Student: What chemical problem does this site on a bacterial molybdenum cofactor biosynthesis protein pose?

The target sequence is: MQKIKQTIVVEWKHLDKDGTTCDRCAETGNEIRRTLSVLQQECGPKGVEIVLMETLLSANNIGDSNLILINGKPLAELLPNAVSAENSCCSCSDLIGKETCCRTIVRFGMTHEAVPAHFIREAICGVARCC

The starting minibinder is: GERAVRIGSVELIRREEGGRTTIELRFYNPEEEEGDEEPRLTEVGPFAYDDEESRREARKQIWKLLNRKSLLMPFKDFQAILEALMRFLNQ

A model of the two together, with the target as the first chain:
């Protein structure tokens, strides 16, 4: 087995309320997991380790819900034509009992509430250069 | 008329007939069975692309579909498809 030459830390911040999260965060989580499964197979033999770190947020920190960082950098900063934004999140508001917003990414003129797998892959591939 | 561009295993097709415009995607699965006479093909759409609302809805559906397919192909192939699609949809 090849020695680890590089570690990529994927931090995903999301609301947790008694083991559940909002709809967009749950979908983002699914996108993260399927992306990392593919990248581990593709990049592992090249000495790249990818680690997922979930940061569970309470209602007090909800403003960062659905944020992804790659080695400490926000995902949107790693993608051309992408900006971090936010909009109203009904399922989050229902979970915590007050109106709230969650993170989005705006790219190519479209708002993405759940973070698409291909954004995550593009960012990691750019950092790790193993794709 | 019809305009089509093929990028790897994906073909993008724009049709204009009788004042209607549609967008269609085709995914080719060329590698699995040597004995088959024709490669397997998955067709998606056609999506109406005639006015602001139909273009908006089509783009949402197309991007969602491509995201689902993105991990089933090499990264560089997907990036080429993404670039071609942006040009194809946006002029």
């Amino acid at each position: 087995m090849q020695k680890i030459k590089q570690t990529i830390v994927v931090e995903w911040k999301h609301l947790d309320k008694d083991g559940t999260t909002c709809d967009r965060c749950a979908e983002t989580g699914n996108e993260i997991r399927r992306t990392l499964s593919v990248l581990q197979q593709e990049c592992g033999p090249k000495g790249v380790e990818i680690v997922l770190m979930e940061t569970l947020l309470s209602a007090n920190n909800i403003g960062d819900s659905n944020l992804i960082l790659i080695n400490g950098k926000p995902l949107a900063e790693l993608l051309p034509n992408a900006v971090s934004a936010e909009n109203s999140c009904c399922s989050c508001s229902d979970l915590i009992g007050k109106e709230t917003c969650c993170r989005t990414i705006v790219r190519f003129g479209m708002t993405h509430e759940a973070v698409p797998a291909h954004f995550i892959r593009e960012a990691i591939c750019g950092v790790a250069r193993c794709c | 008329g019809e305009r089509a561009v093929r990028i790897g295993s994906v073909e993008l097709i724009r049709r204009e007939e009788g004042g209607r415009t549609t967008i269609e995607l085709r995914f080719y699965n060329p590698e699995e069975e040597e004995g088959d006479e024709e490669p397997r093909l998955t067709e998606v759409g056609p999506f109406a692309y005639d006015d602001e609302e139909s273009r908006r809805e089509a783009r949402k559906q197309i991007w969602k579909l491509l995201n689902r397919k993105s991990l089933l192909m090499p990264f560089k192939d997907f990036q080429a498809i993404l670039e071609a699609l942006m040009r194809f949809l946006n002029q």

Tutor: The surface mixes charged and greasy side chains, so a binder must cover hydrophobic patches without leaving polar groups unpartnered. Every structure and outcome here is computed, not measured in a laboratory.

Student: In the binder, Arg68 grazes target Arg34, and Met73's backbone hydrogen-bonds to target Arg121. Does Arg68Lys/Met73Ile favour or disfavour binding?

Tutor: It favours predicted binding and becomes the reference, the design we build on and compare against. Both contacts persist, while binder Trp63 gains target Phe108 and binder Gln79 gains target Glu122. The benefit may be indirect, and neither replacement can claim it alone.

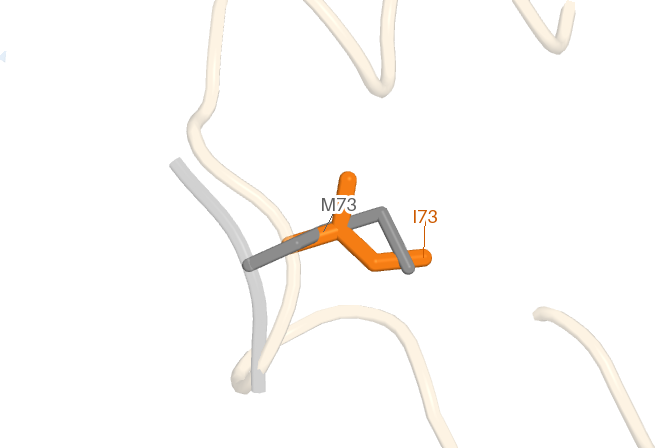
Met73Ile, with old side chains gray, new ones orange and target residues, wherever drawn, blue. Here and below, any dashes link polar atoms that lie close in one sampled model; the description keeps to bonds found in a majority of the models.

Student: Lys76 brushes target Cys131, and Phe78 rests against target His118. Is Lys76His/Phe78Tyr a stronger or weaker binder than the reference?

Tutor: Weaker, by prediction. Tyr78 hydrogen-bonds to target His118 and Glu122, but His76 has no lasting contact, and binder Leu71, Gln79 and Leu82 each lose packing. The new bonds apparently fail to repay those losses.

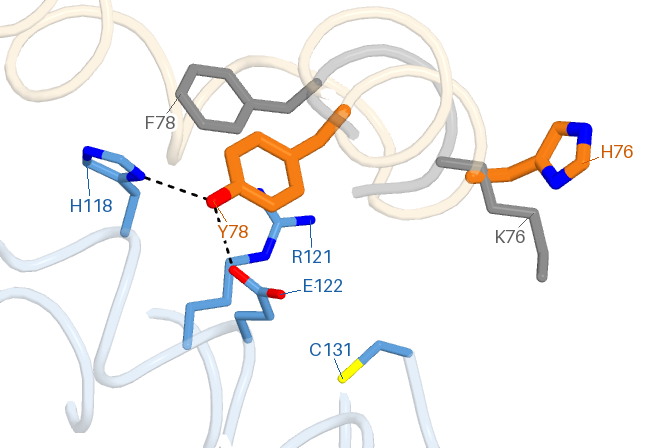
Lys76His/Phe78Tyr beside target His118, Arg121, Glu122 and Cys131.

Student: Arg59 skims target Met110. Asn67 hydrogen-bonds to target Glu31, Arg34 and the backbone of Ala117 and His118. Does Arg59Met/Asn67Asp compromise recognition?

Tutor: Yes, modelled recognition suffers. Met59 settles against target Met110, but Asp67 keeps only the Ala117 bond from that network. It also puts negative charge near target Glu31, probably causing repulsion.

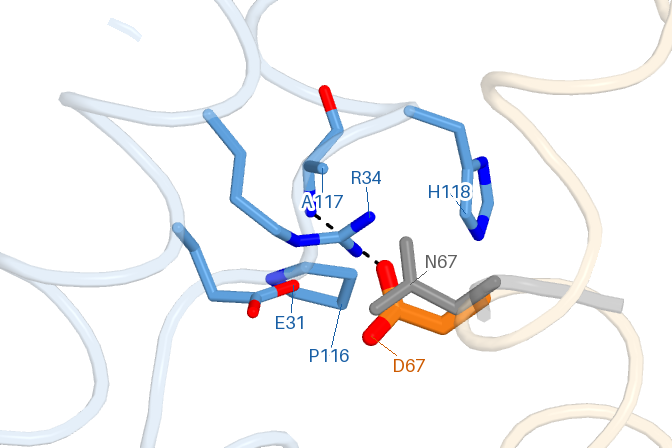
Asn67Asp among target Glu31, Arg34, Pro116, Ala117 and His118.

Student: Take that Asn67 network again, plus Phe75, which lies against target Arg121, Glu122, Cys125 and Cys131. Is Asn67Asp/Phe75Tyr better, worse or tied?

Tutor: Worse, as computed. Tyr75 keeps the ring's contacts, while Asp67 hydrogen-bonds only to target His118. Aspartate lacks asparagine's amide donor, a plausible weakness in both steps containing it.

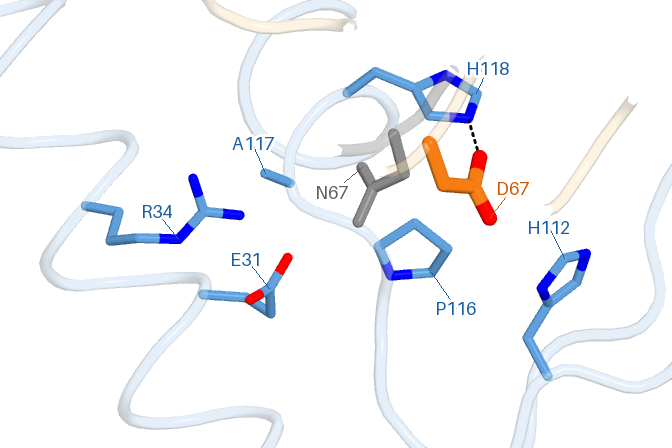
Asn67Asp near target Glu31, Arg34, His112 and His118.

Student: Phe78 touches target His118, and Gln79 target Glu122. What does Phe78Lys/Gln79Asn do to affinity?

Tutor: It greatly reduces predicted affinity. The binder sits differently, with Asn79 against target Val9 and Asn71, and Lys78 without a steady partner. Losing the aromatic ring may undermine the original arrangement.

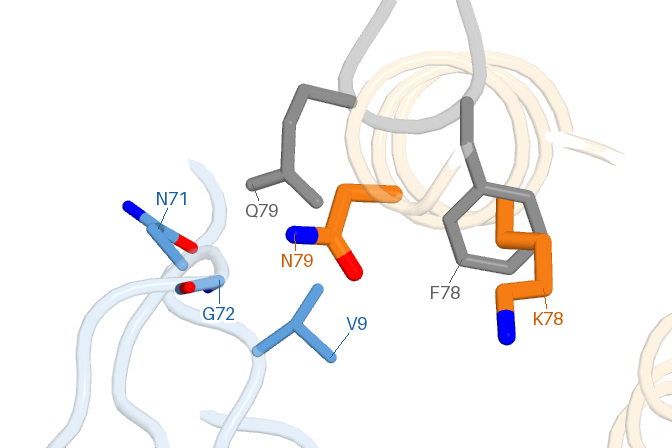
Phe78Lys/Gln79Asn with the binders superimposed, beside target Val9, Asn71 and Gly72.

Student: Lys60 just reaches target Met110, while Trp63 covers target Phe108 and Met110. Does Lys60Glu/Trp63Phe favour or disfavour binding?

Tutor: It favours modelled binding, and both replacements enter the reference. The partners are unchanged, so contacts don't explain the gain. The smaller ring may fit more comfortably, or the charge reversal may help.

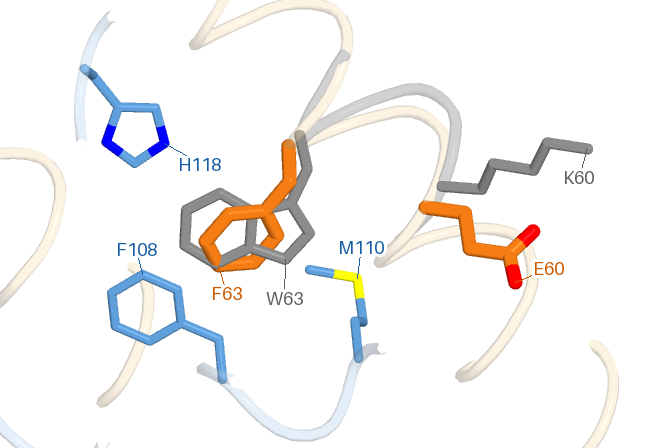
Lys60Glu/Trp63Phe beside target Phe108, Met110 and His118.

Student: Glu60 now grazes target Met110, and Phe78 still meets target His118. Is Glu60Gln/Phe78Leu stronger or weaker?

Tutor: Much weaker, by prediction, with no reliable placement on the target. Leucine keeps the greasiness but loses the flat face, which may matter against histidine, though Gln60 could contribute.

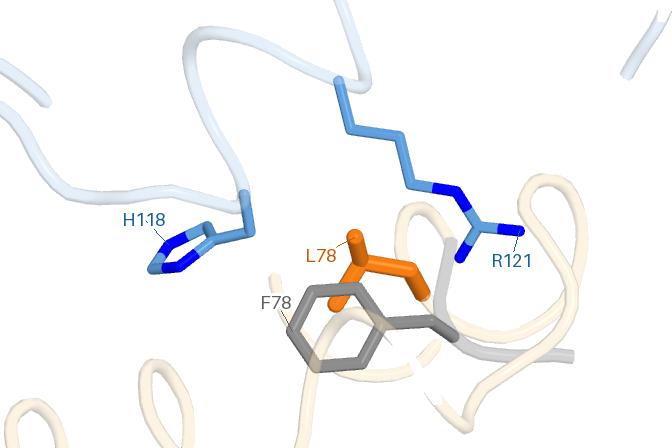
Phe78Leu beside target His118 and Arg121.

Student: Phe63 presses on target Phe108 and Met110, which Arg59 only brushes. Does Arg59Phe/Phe63Ile compromise recognition?

Tutor: Yes, predicted recognition suffers severely, and no trustworthy complex emerges. Branched isoleucine may cover this patch poorly, and a ring at binder position 59 offers no rescue.

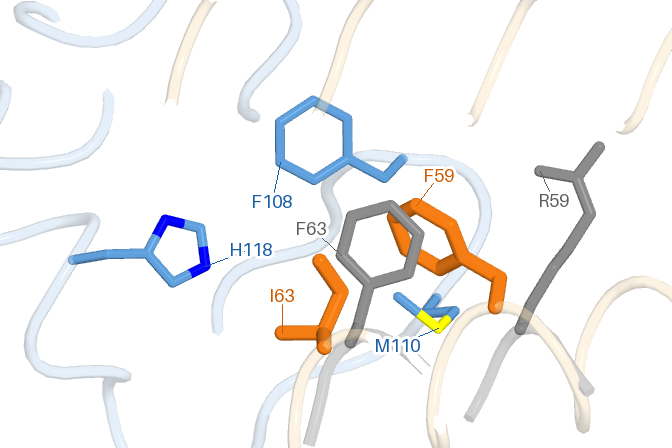
Arg59Phe/Phe63Ile overlaid on the reference, near target Phe108, Met110 and His118.

Student: Ser70's backbone hydrogen-bonds to target Arg121, and Leu71 nestles among target Arg34, Thr35, Val38 and Arg121. Is Ser70Glu/Leu71Val better, worse or tied?

Tutor: Far worse, as computed, and too uncertain to read contacts from. Valine may fall short of the surface leucine reaches, while glutamate may crowd serine's place.

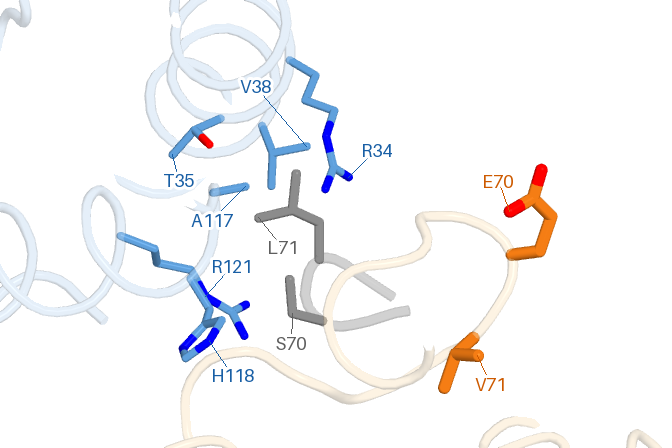
Ser70Glu/Leu71Val overlaid on the reference, near target Arg34, Thr35, Val38 and Arg121.

Student: With Leu71 in that niche and Lys76 skimming target Cys131, what does Leu71Tyr/Lys76Leu do to affinity?

Tutor: Expected affinity drops sharply, and the binder finds no convincing position. Since Lys76 is peripheral, the likelier cause is that tyrosine is too bulky for the niche.

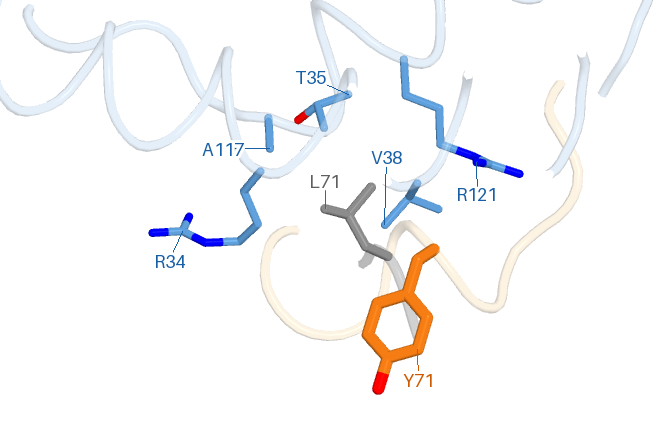
Leu71Tyr among target Arg34, Thr35, Val38, Ala117 and Arg121.

Student: Glu60 borders target Met110, and Phe63 covers it and target Phe108. Does Glu60Lys/Phe63Ser favour or disfavour binding?

Tutor: It strongly disfavours predicted binding, leaving the complex uncertain. Earlier references accommodate Lys60, so suspicion falls on serine, probably too small and polar for this hydrophobic patch.

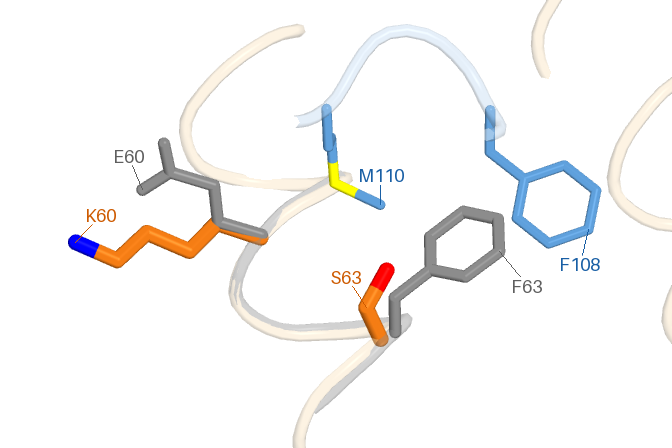
Glu60Lys/Phe63Ser overlaid on the reference, near target Phe108 and Met110.

Student: Lys76 lightly touches target Cys131, and Gln79 leans on target Glu122. Is Lys76Arg/Gln79Glu stronger or weaker?

Tutor: Much weaker, as modelled, with no dependable arrangement. Arginine preserves the charge at position 76, whereas Glu79 would face another carboxylate, so repulsion is a reasonable guess.

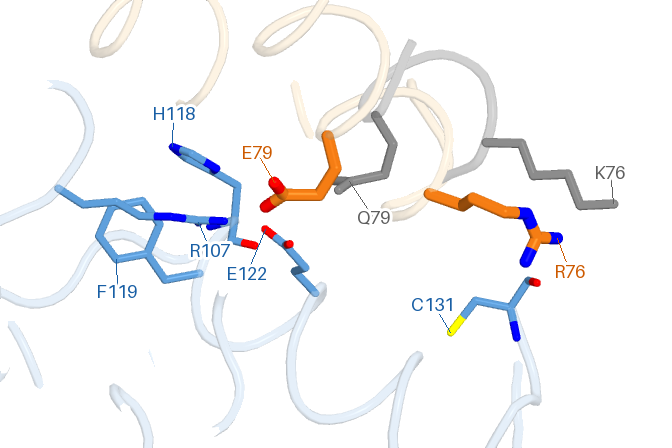
Lys76Arg/Gln79Glu overlaid on the reference, near target Arg107, Glu122 and Cys131.

Student: Phe63 contacts target Phe108 and Met110, and Leu82 contacts target His118. Does Phe63Tyr/Leu82Tyr compromise recognition?

Tutor: Yes, predicted recognition declines. Tyr63 keeps target Met110 but leaves Phe108 for His112, Pro116 and a hydrogen bond to His118. Binder Tyr82 touches target Phe108 and His118. The rearranged packing seems to fit less well despite the added bond.

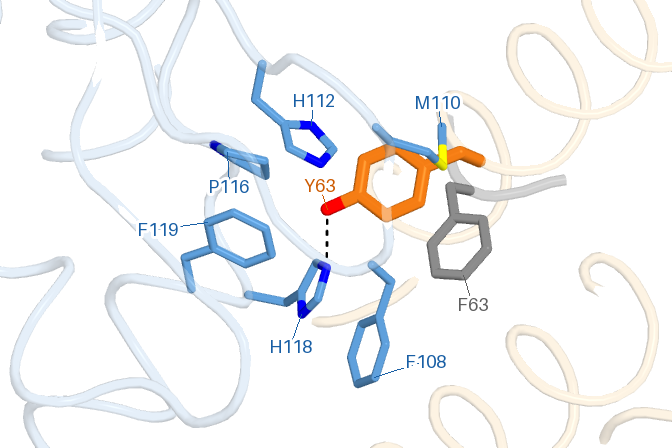
Phe63Tyr among target Phe108, Met110, His112, Pro116 and His118.

Student: Asn67 bonds to target Glu31 and nearby backbone, while Met86 rests on target Phe108. Is Asn67Leu/Met86Leu better, worse or tied?

Tutor: Far worse, by prediction, and the binder cannot be placed reliably. Leucine resembles asparagine in size but its side chain cannot hydrogen-bond, which probably matters, although Leu86 may share the blame.

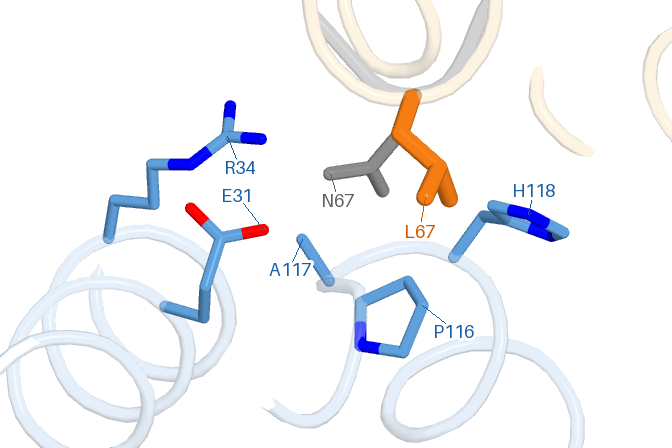
Asn67Leu overlaid on the reference, near target Glu31, Ala117 and His118.

Student: Arg59 grazes target Phe108 and Met110, and Asn67 holds the same network. What does Arg59Phe/Asn67Val do to affinity?

Tutor: It greatly lowers computed affinity, with no credible interface. Valine would leave asparagine's polar partners unsatisfied. However, Phe59 also appears in an earlier steep loss, so it could be harmful too.

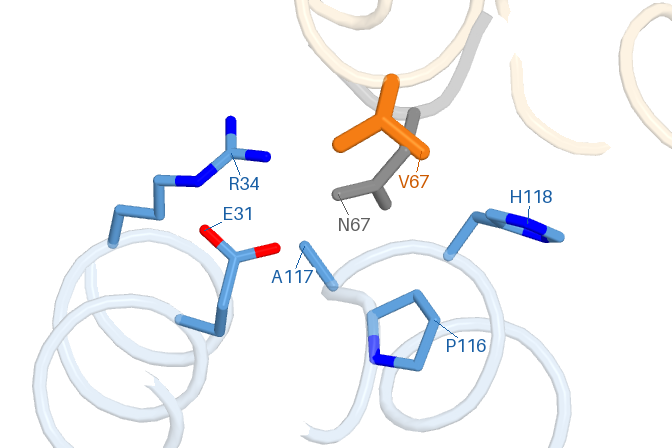
Asn67Val overlaid on the reference, near target Glu31, Ala117 and His118.

Student: Leu71 sits by target Val38 and Phe75 by target Cys125, both touching target Arg121. Does Leu71Tyr/Phe75Tyr favour or disfavour binding?

Tutor: It strongly disfavours modelled binding, and the contacts become unreadable. Tyr75 keeps its partners in an earlier step, whereas both Tyr71 variants fare very badly, again suggesting crowding.

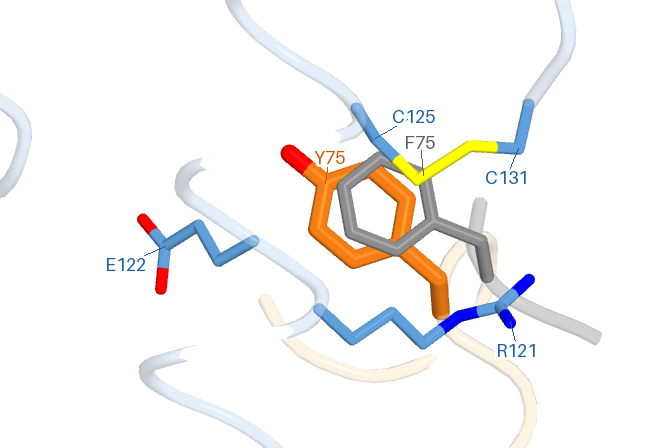
Phe75Tyr beside target Arg121, Glu122, Cys125 and Cys131.

Student: Glu60 skims target Met110, and Ser70 bonds through its backbone to target Arg121. Is Glu60Met/Ser70Tyr stronger or weaker?

Tutor: Much weaker, by prediction, with no settled placement. As with glutamate, position 70 may lack room for a large side chain, though neither step isolates that effect.

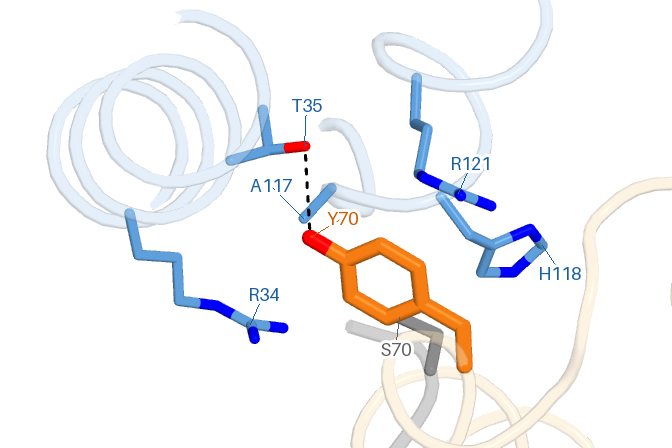
Ser70Tyr near target Arg34, Thr35, Ala117, His118 and Arg121.

Student: Lys68 brushes target Arg34, and Ile73's backbone bonds to target Arg121. Does Lys68Gln/Ile73Pro compromise recognition?

Tutor: Yes, modelled recognition deteriorates greatly. The binder adopts another orientation, and neither new residue keeps a steady contact. Proline's constrained backbone may reshape the loop that meets target Arg121.

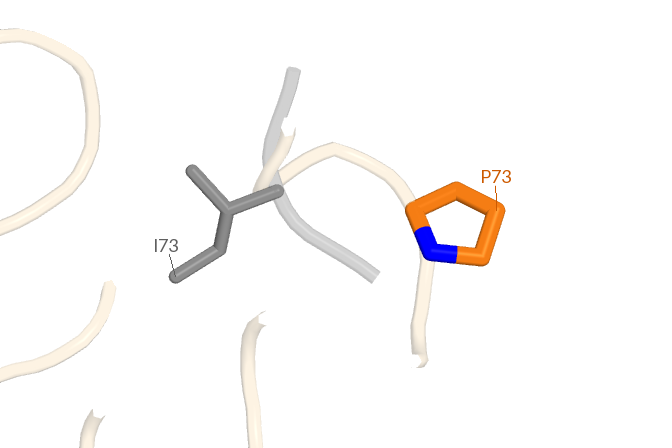
Ile73Pro with the binders superimposed.

Student: Which design is best overall?

Tutor: The one carrying Lys60Glu/Trp63Phe/Arg68Lys/Met73Ile. It is predicted to be far better than the start, with a confidently modelled interface.

Its sequence is: GERAVRIGSVELIRREEGGRTTIELRFYNPEEEEGDEEPRLTEVGPFAYDDEESRREAREQIFKLLNKKSLLIPFKDFQAILEALMRFLNQ

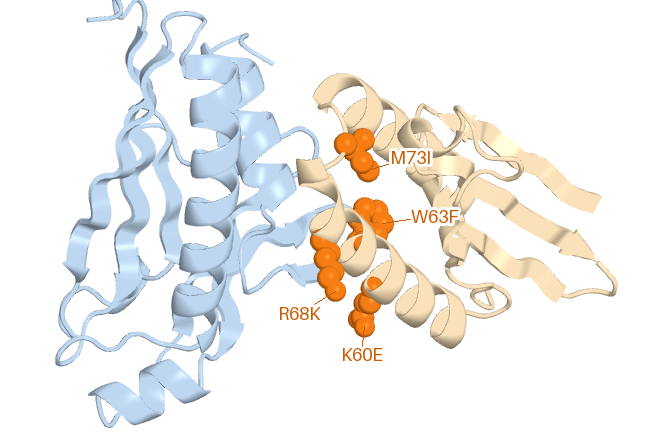
The final complex, with the target pale blue, the binder pale orange and replaced side chains as orange spheres.

Student: So what does this target want from a binder?

Tutor: On the binder's first helix, the predictions favour Phe63 against target Phe108 and Met110, a neutral amide at 67 for target Glu31 and nearby backbone, a small Ser70, and Leu71 in the niche by target Val38. The binder's backbone at 70 and 73 holds target Arg121. On the second helix, they favour Phe75 by target Cys125, hydrophobic Phe78 and Leu82 on target His118, neutral Gln79 by target Glu122, and Met86 on target Phe108.

Because replacements come in pairs, the warnings are inferences. The predictions discourage acids at 67 or 79, greasy residues at 67, removing or hydroxylating the rings at 63 and 78, enlarging 70, resizing 71, and putting proline at 73.